# Designing a minibinder against a bacterial FMN-binding protein

The target is a bacterial pyridoxamine 5'-phosphate oxidase-related FMN-binding protein.

Target sequence: MLTDEIKRYIDKSVLCWLATASREGLPNVSPKEIFTHYGQNLLIADIASPQSIKNIMENDNVCISFIDILIQKGWQLKGKATIIDSGHLHFNLLLQPLTQMTKGKFPINNIISVQIEKTKPIFAPSYILYPDTTEEEQIKSAIKAYKL

Starting binder sequence: HSERELRRLRRRLVAAARRAIRIQEAILNYVDDREAKQHRLVIDFLRGIEAEVEEMPLAEVRTLLRLVRRSAREARKYLRKLRRAAGEPPGPR

Here is the predicted structure of the unmutated complex.
């Protein structure tokens, strides 16, 4: 499910957005800065997101999205989340892929491991409406819109 | 040299990962569904080490070997505790 293209987008993204829901379906969306792929799983570091953790414990369905804001393309990933808390016997082993990203600056309270079940590309509407749209055009448009 | 050491440590890491997997699989026989989900995640992680080992630099191999061995020791202790609680005779270490 995680192709090389999806992995490239994961690696270059500064933020992803983690969507979770309570047992009753009340949604929550939180930005996450520390995440990476390992095999076909997405690993997300939880530093201080009690609502996300509470939701996952009640409902393990999650959705993650990330985009390249200049190209205006990205990915939506859906799957099942598993929480590994810092007291878990194997926490330090499972933490290894995330360790390089933190440089030890923040204590990680939980690892959220997402087994990816579905992937869907995200496109700015121009790519859909006007098939000749190029990434170069979209980058120029984004630079102008963000006043970069 | 470092290349010969790296090949040796990669082989040791694979062997350690395989031993750790067997311990985790045995634990699955004694735990409820919620705990089992976490142990299956550990198994998946360990299988990923086997799949990626030939691309790992020496420093990463050394770090993972230490952590996998420690995790296996702790898991072995836990498995023995689970077996005793279930009334089974002591297994091999």
């Amino acid at each position: 499910m995680l192709t090389d293209e999806i992995k490239r987008y994961i690696d270059k993204s500064v933020l992803c957005w983690l969507a979770t829901a309570s047992r009753e379906g009340l949604p929550n969306v939180s930005p996450k800065e520390i995440f990476t792929h390992y095999g076909q799983n997405l690993l997300i570091a939880d530093i201080a997101s009690p609502q996300s953790i509470k939701n996952i414990m009640e409902n393990d369905n999650v959705c993650i999205s990330f985009i390249d804001i200049l190209i205006q393309k990205g990915w939506q990933l859906k799957g099942k989340a598993t929480i590994i808390d810092s007291g878990h016997l194997h926490f330090n082993l499972l933490l290894q892929p995330l360790t390089q990203m933190t440089k030890g600056k923040f204590p990680i309270n939980n690892i959220i491991s997402v087994q990816i079940e579905k992937t869907k590309p995200i496109f700015a509407p121009s790519y859909i409406l006007y098939p000749d749209t190029t990434e170069e055009e979209q980058i120029k448009s984004a630079i102008k819109a963000y006043k970069l | 040299h470092s290349e010969r050491e790296l090949r040796r440590l990669r082989r040791r890491l694979v062997a350690a990962a395989r031993r750790a997997i067997r311990i985790q699989e045995a634990i699955l026989n004694y735990v409820d569904d919620r705990e089992a989900k976490q142990h299956r995640l550990v198994i998946d992680f360990l299988r990923g080490i086997e799949a990626e080992v030939e691309e790992m630099p020496l420093a990463e191999v050394r770090t993972l070997l230490r952590l996998v061995r420690r995790s296996a020791r702790e898991a072995r202790k836990y498995l023995r505790k689970l077996r005793r609680a279930a009334g089974e005779p002591p297994g091999p270490r």

Every structure here, and every verdict on whether a substitution strengthens, weakens or preserves binding, is computed rather than measured.

## The binder's second helix

With His39Tyr in the binder, is predicted binding to the target tightened or loosened?

Result: Tightened a great deal, by the look of the prediction. His39, on the binder's second helix, has no steady partner, whereas tyrosine rests against His88 and His90 in a target loop. Its larger, less polar ring probably covers these histidines better. This variant becomes the running best.

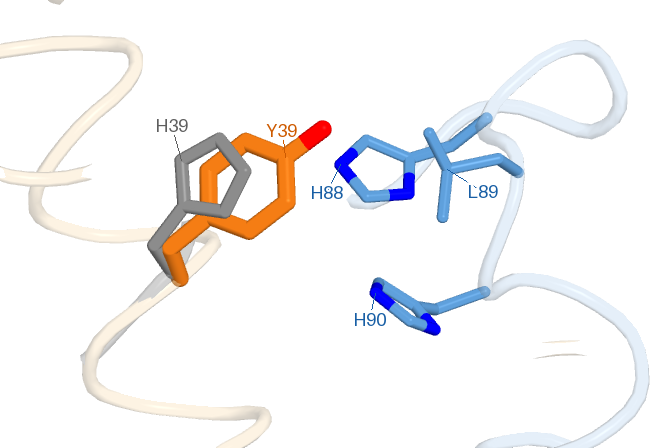
His39Tyr is shown with the old side chain in gray, the new one in orange, and target His88, Leu89 and His90 in blue. The close-ups each come from a single predicted structure, whose polar contacts are dashed; the discussion ignores those that don't recur across predictions.

Can you tell me whether Tyr39Phe improves or worsens modelled binding?

Result: Neither; it looks neutral. Phenylalanine keeps the contacts with target His88 and His90 and adds Leu89, while binder Leu67 loses target Leu93. The ring therefore seems to matter more than the hydroxyl. The running best keeps Tyr39.

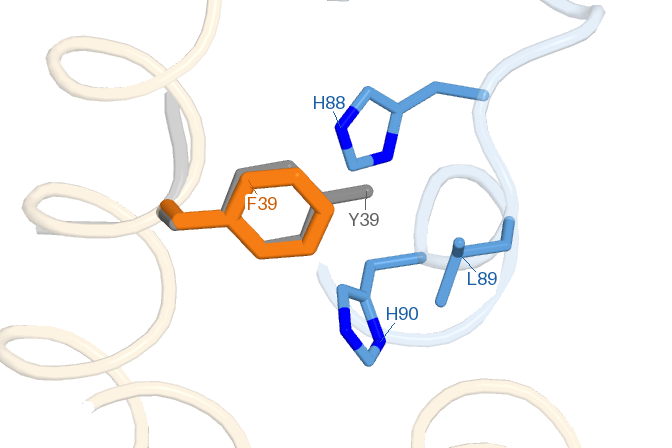
Tyr39Phe is shown beside target His88, Leu89 and His90.

How would you describe the predicted impact of Leu41His?

Result: Negligible, most likely. Leu41 lies against Ile84 and Ser113 on the target's strands. Histidine trades Ile84 for Thr82, Val114 and Gln115, and hydrogen-bonds to Ser113 and Gln115. Elsewhere, hydrogen bonds to target Tyr38 disappear, as does the one from binder Ser71 to target His90. Gains and losses may cancel, and Leu41 stays.

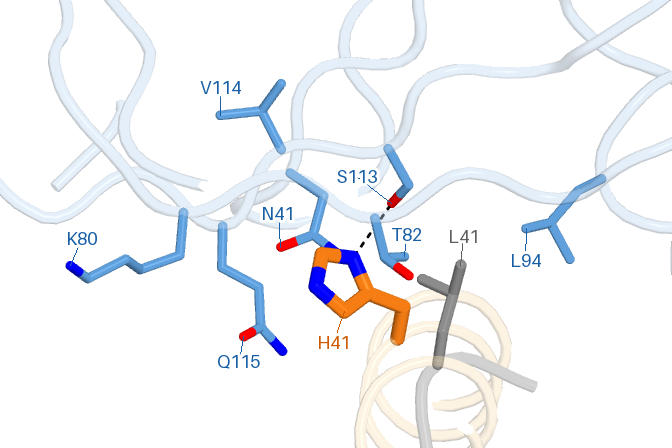
Leu41His is shown among target residues including Thr82, Ser113, Val114 and Gln115.

## Along the target's loops and helix

Does Tyr78Arg tighten or loosen binding in the model?

Result: It appears to loosen it greatly. Tyr78, on the binder's third helix, leans on target Leu89, while arginine finds no lasting contact. A flexible, charged side chain is plausibly a poorer cover for leucine than a flat ring.

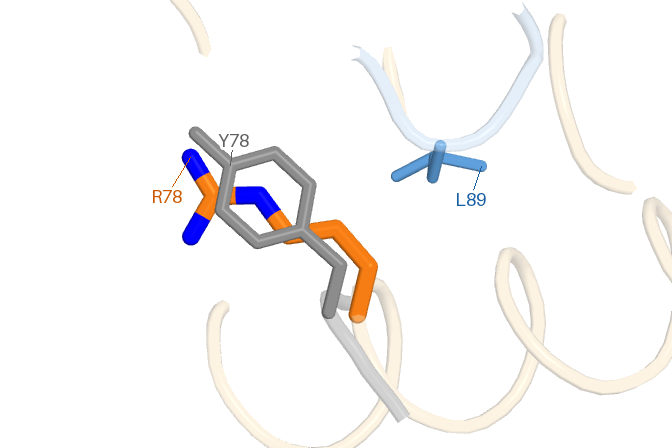
Tyr78Arg is shown next to target Leu89.

Would you expect Gln24Asn/Phe45Val to improve or worsen binding?

Result: The prediction is much worse. On the binder's first helix, asparagine preserves the hydrogen bond from position 24 to target His90. On the second, Phe45 spans target Tyr38, Leu93, Leu94 and Pro97, but valine reaches only Tyr38 and Leu94. The binder backbone at 45 and 49 also loses its hydrogen bonds to Tyr38. The shrunken hydrophobic contact is a reasonable suspect, though this pair cannot separate the substitutions.

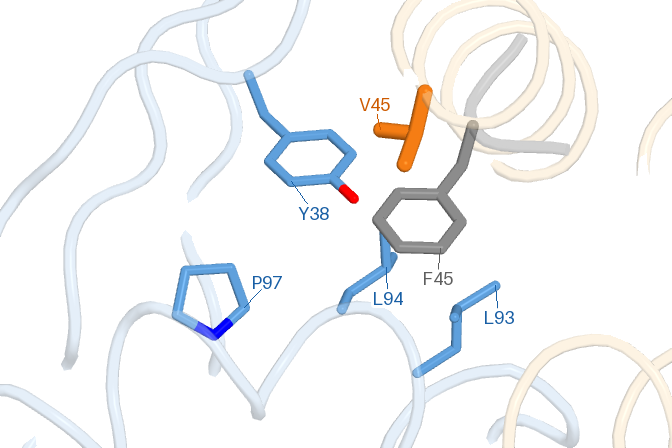
Phe45Val is shown with target Tyr38, Leu93, Leu94 and Pro97.

What impact does Lys37His have on computed binding?

Result: Strongly negative, most likely. Lys37, on the second helix, forms a salt bridge with target Asp60. Histidine, shorter and mostly uncharged, instead touches target Thr82 and hydrogen-bonds to Gln115. Binder Gln38 also shifts from target Ile83 and Ile84 to His88. The new contacts apparently cannot replace the charge pair and the arrangement around it.

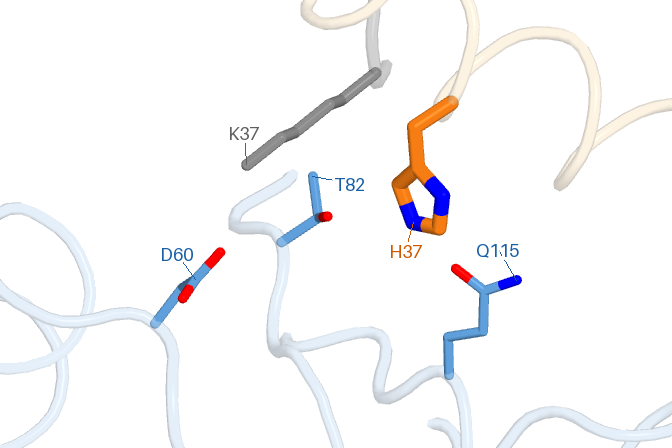
Lys37His is shown with target Asp60, Thr82 and Gln115.

With Tyr39Arg, is the modelled grip tighter or looser?

Result: Far looser, it seems. The binder can no longer be placed reliably on the target, so arginine's contacts are unknown. Since tyrosine and phenylalanine both outdo histidine and arginine here, target His88 and His90 seem to prefer a large, uncharged aromatic neighbor.

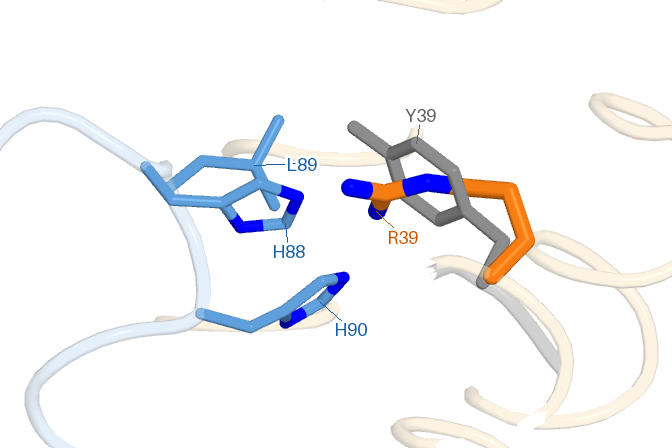
Tyr39Arg is laid onto the earlier design's pose, beside target His88, Leu89 and His90.

Can you tell whether Leu67Asn helps or harms predicted binding?

Result: It harms it severely. Leu67, on the third helix, nestles against Asn92, Leu93 and Gln96 of the target's helix. Asparagine offers only a hydrogen bond to Gln96, and binder Ser71 exchanges its bond to target His90 for contact with Leu93. A polar link is probably poor compensation for leucine's nonpolar surface.

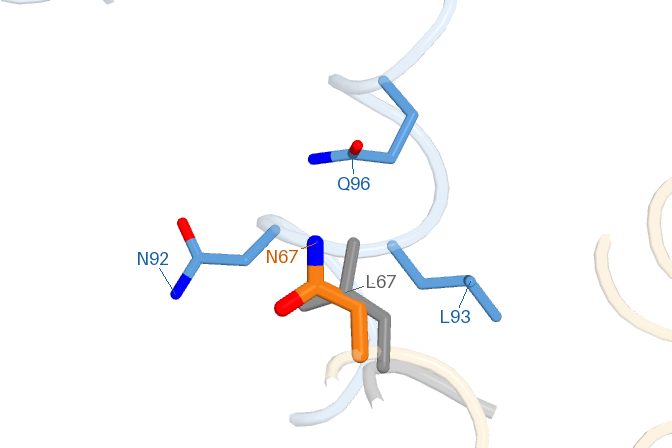
Leu67Asn is shown against target Asn92, Leu93 and Gln96.

How would you describe the effect of Gln38Met/Leu67Tyr on modelled binding?

Result: Very negative, in all likelihood. Gln38, on the second helix, hydrogen-bonds to the backbone of target Ile83. Methionine lies against target Thr82, Ile84 and His88 but gives up that bond. Tyr67 keeps leucine's partners, yet the binder loses its backbone bonds to target Tyr38, and its Tyr39 leaves target His88. Either substitution, or both, could be responsible.

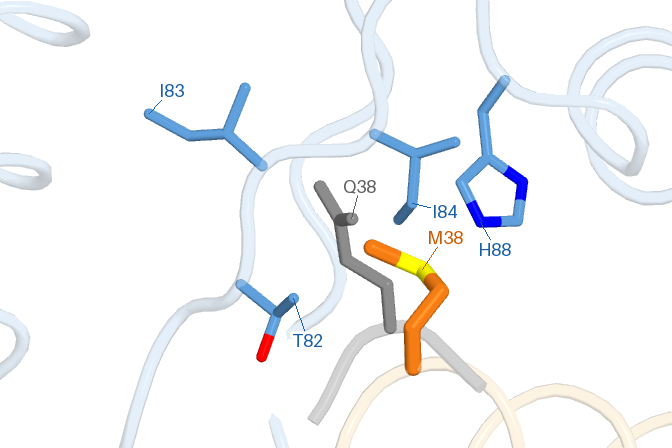
Gln38Met is shown with target Thr82, Ile83, Ile84 and His88.

Is binding expected to tighten or loosen with Gln24His?

Result: To loosen sharply, by the look of it. Gln24 hydrogen-bonds to target His90, while the histidine variant yields no trustworthy arrangement of the complex. A rigid ring may be unable to reproduce the geometry of a flexible amide, but there are no contacts to confirm this.

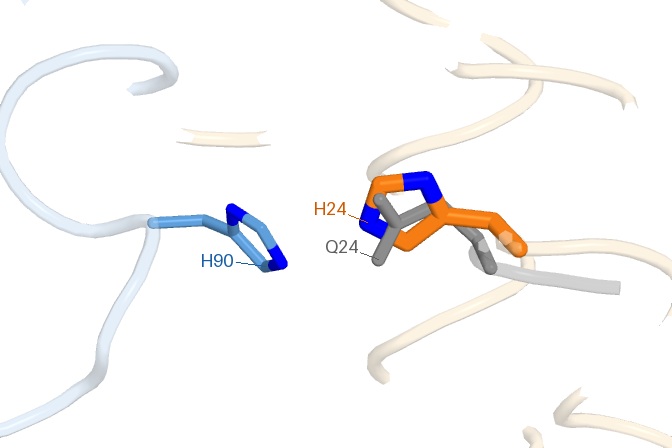
Gln24His is shown beside target His90.

Does Phe45Ile make computed binding better or worse?

Result: Much worse. The binder's position becomes uncertain, leaving no new contacts to inspect. Isoleucine, like the valine tried earlier, is hydrophobic but smaller than phenylalanine and branched near the backbone. The patch formed by target Tyr38, Leu93, Leu94 and Pro97 seems to need the reach of a ring.

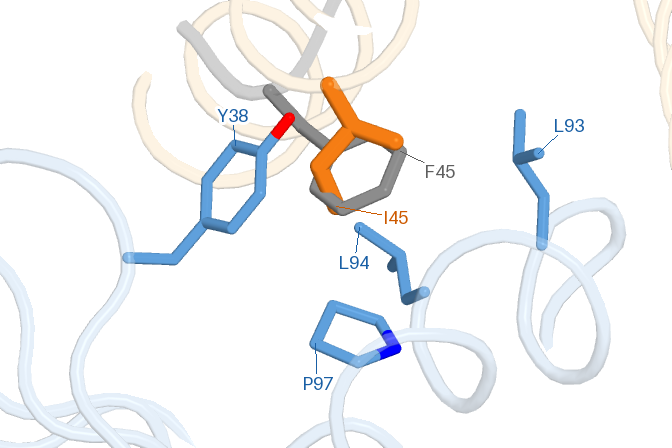
Phe45Ile is shown among target Tyr38, Leu93, Leu94 and Pro97.

What is the predicted impact of Ala75Leu/Tyr78Ile?

Result: Negative, most likely. On the third helix, Ala75 only grazes target Leu89 and His90, and leucine makes fuller contact with both. Isoleucine at 78, however, keeps little of tyrosine's contact with Leu89. Binder Gln24 and Gln38 also lose their respective hydrogen bonds to target His90 and Ile83. Redistributing bulk may unsettle the fit, though neither substitution can be singled out.

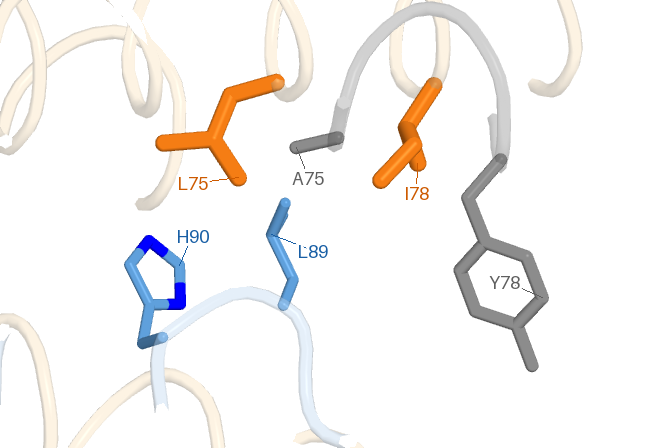
Ala75Leu/Tyr78Ile is shown with target Leu89 and His90.

## Between the target's strands and helix

With Leu41Asp/Leu67Tyr, is modelled binding tightened or loosened?

Result: Greatly loosened, it appears, and no dependable structure of the complex emerges. Aspartate would put a charge where leucine meets target Ile84 and Ser113, which could be costly to bury. Tyrosine would add bulk against the target's helix, and it also belongs to an earlier losing pair. The cause remains unresolved.

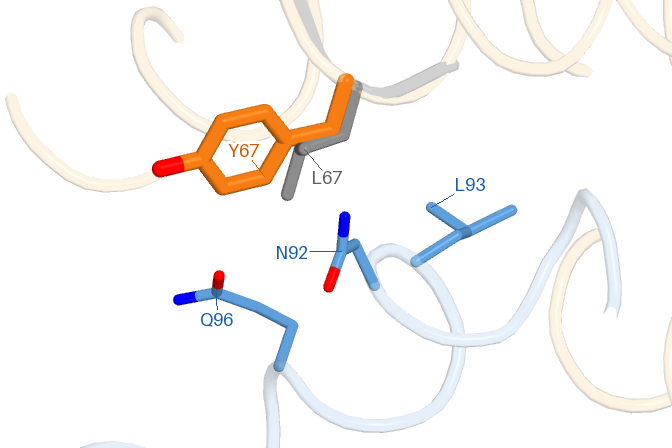
Leu67Tyr is laid onto the earlier design's pose, with target Asn92, Leu93 and Gln96.

Can you tell me whether Leu67Ser improves or worsens predicted binding?

Result: It worsens it. Serine merely brushes target Leu93 and Gln96, where leucine sits snugly, and binder Ser71 again loses its hydrogen bond to target His90. Both polar replacements point to a need for nonpolar bulk at 67. The contacts do not explain why serine costs less than asparagine.

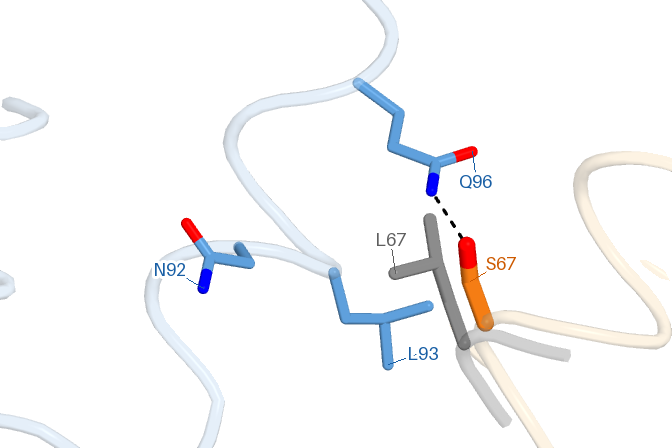
Leu67Ser is shown against target Asn92, Leu93 and Gln96.

How would you rate the impact of Val42Thr on computed binding?

Result: Probably negative. Both side chains, on the second helix, touch target His90, and binder Gln38 even gains a hydrogen bond to target His88, so the contacts alone offer no explanation. Threonine swaps a methyl for a hydroxyl, which may pay a penalty when shielded from water. The running best still carries only His39Tyr.

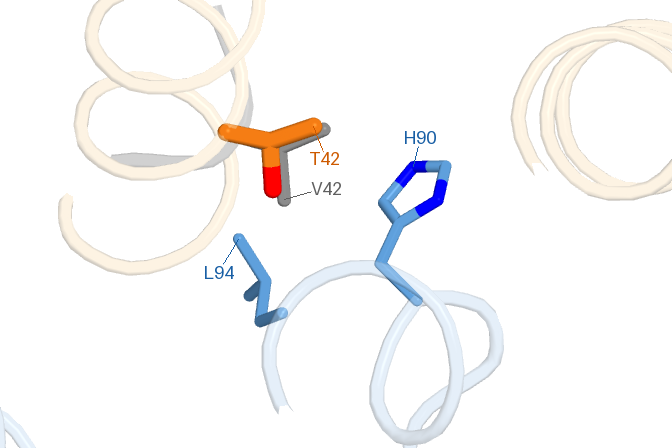
Val42Thr is shown with target His90 and Leu94.

Does Leu41Val/Ser71Asp tighten or loosen binding in the model?

Result: It tightens it, by the look of things. Valine retains target Ile84 and Ser113 and adds Thr82 and Leu94. On the third helix, Asp71 rests against target His90 without serine's hydrogen bond. Binder Val68 gains target Leu93, while binder Tyr78 leaves target Leu89, so that contact is apparently dispensable here. A compact valine may let the surfaces settle closer, but the credit belongs to the pair. Both substitutions join Tyr39 in the new running best.

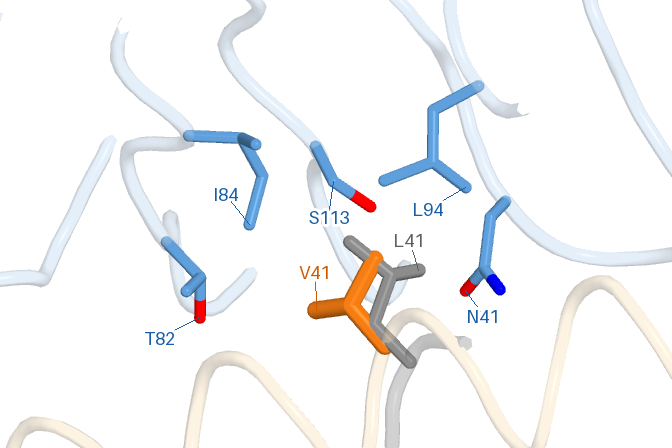
Leu41Val is shown among target Asn41, Thr82, Ile84, Leu94 and Ser113.

## Around target His90 and Tyr38

Would you say Ala75Phe improves or worsens predicted binding?

Result: It worsens it greatly. Alanine scarcely reaches target Leu89, while phenylalanine presses on both Leu89 and His90. Meanwhile binder Tyr39, Glu74 and Phe45 lose, respectively, contact with target His90, contact with Leu89 and the backbone hydrogen bond to Tyr38. As may be true of leucine at 75, the extra bulk seems to displace more useful interactions.

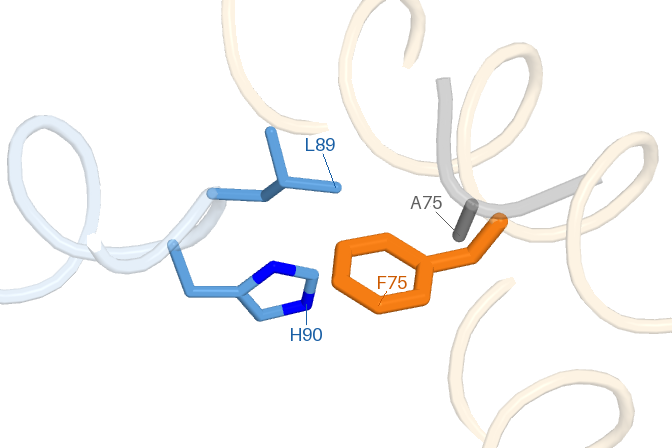
Ala75Phe is shown beside target Leu89 and His90.

How would you describe the impact of Gly48Ala/Asp71Ser on modelled binding?

Result: Negligible, most likely. On the second helix, alanine meets target Tyr38, which glycine hardly reaches, but the binder's backbone hydrogen bonds to that tyrosine vanish. Ser71 recovers its bond to target His90. This hints that Asp71 is not essential, although the substitution at 48 could mask a loss. The running best stays as it is.

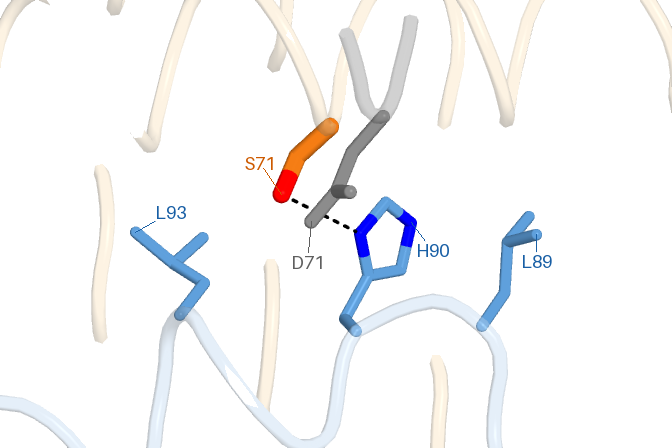
Asp71Ser is shown with target Leu89, His90 and Leu93.

## The whole interface

The best design overall is His39Tyr/Leu41Val/Ser71Asp. It is predicted to bind far better than the starting design, and its interface is modelled with confidence.

Final binder sequence: HSERELRRLRRRLVAAARRAIRIQEAILNYVDDREAKQYRVVIDFLRGIEAEVEEMPLAEVRTLLRLVRRDAREARKYLRKLRRAAGEPPGPR

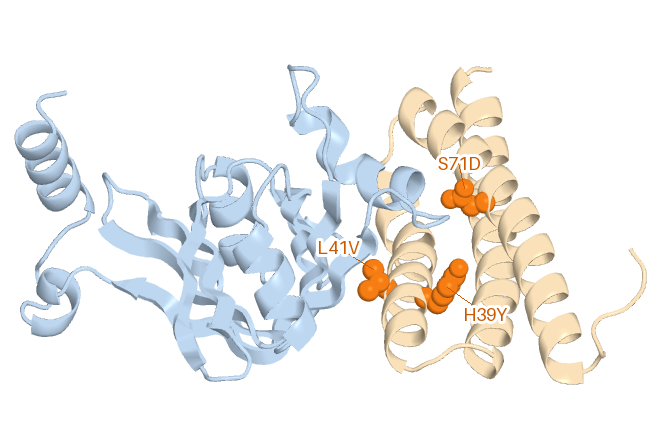
The whole final complex is shown with the target in pale blue, the binder in pale orange, and side chains that differ from the start as orange spheres.

What does this target want from a binder? The predictions favor an interface carried mainly by the binder's second helix, with aromatic rings at 39 and 45. Tyrosine or phenylalanine at 39 covers target His88 and His90, while Phe45 spans target Tyr38, Leu93, Leu94 and Pro97. Aliphatic side chains support them: binder Val42 against target His90, and binder Leu67 against the target's helix.

The favored polar contacts are specific. Binder Lys37 pairs with target Asp60, binder Gln38 bonds to the backbone of target Ile83, and binder Gln24 bonds to target His90. Binder positions 41 and 71 allow more choice: leucine and histidine fare alike at 41, and valine there together with Asp71 does better.

The predictions argue against shrinking the binder's Phe45, making 42 or 67 polar, putting arginine at 39 or 78, putting histidine at 24 or 37, and enlarging Ala75. They tend to favor new contacts that leave the aromatic packing and the salt bridge in place.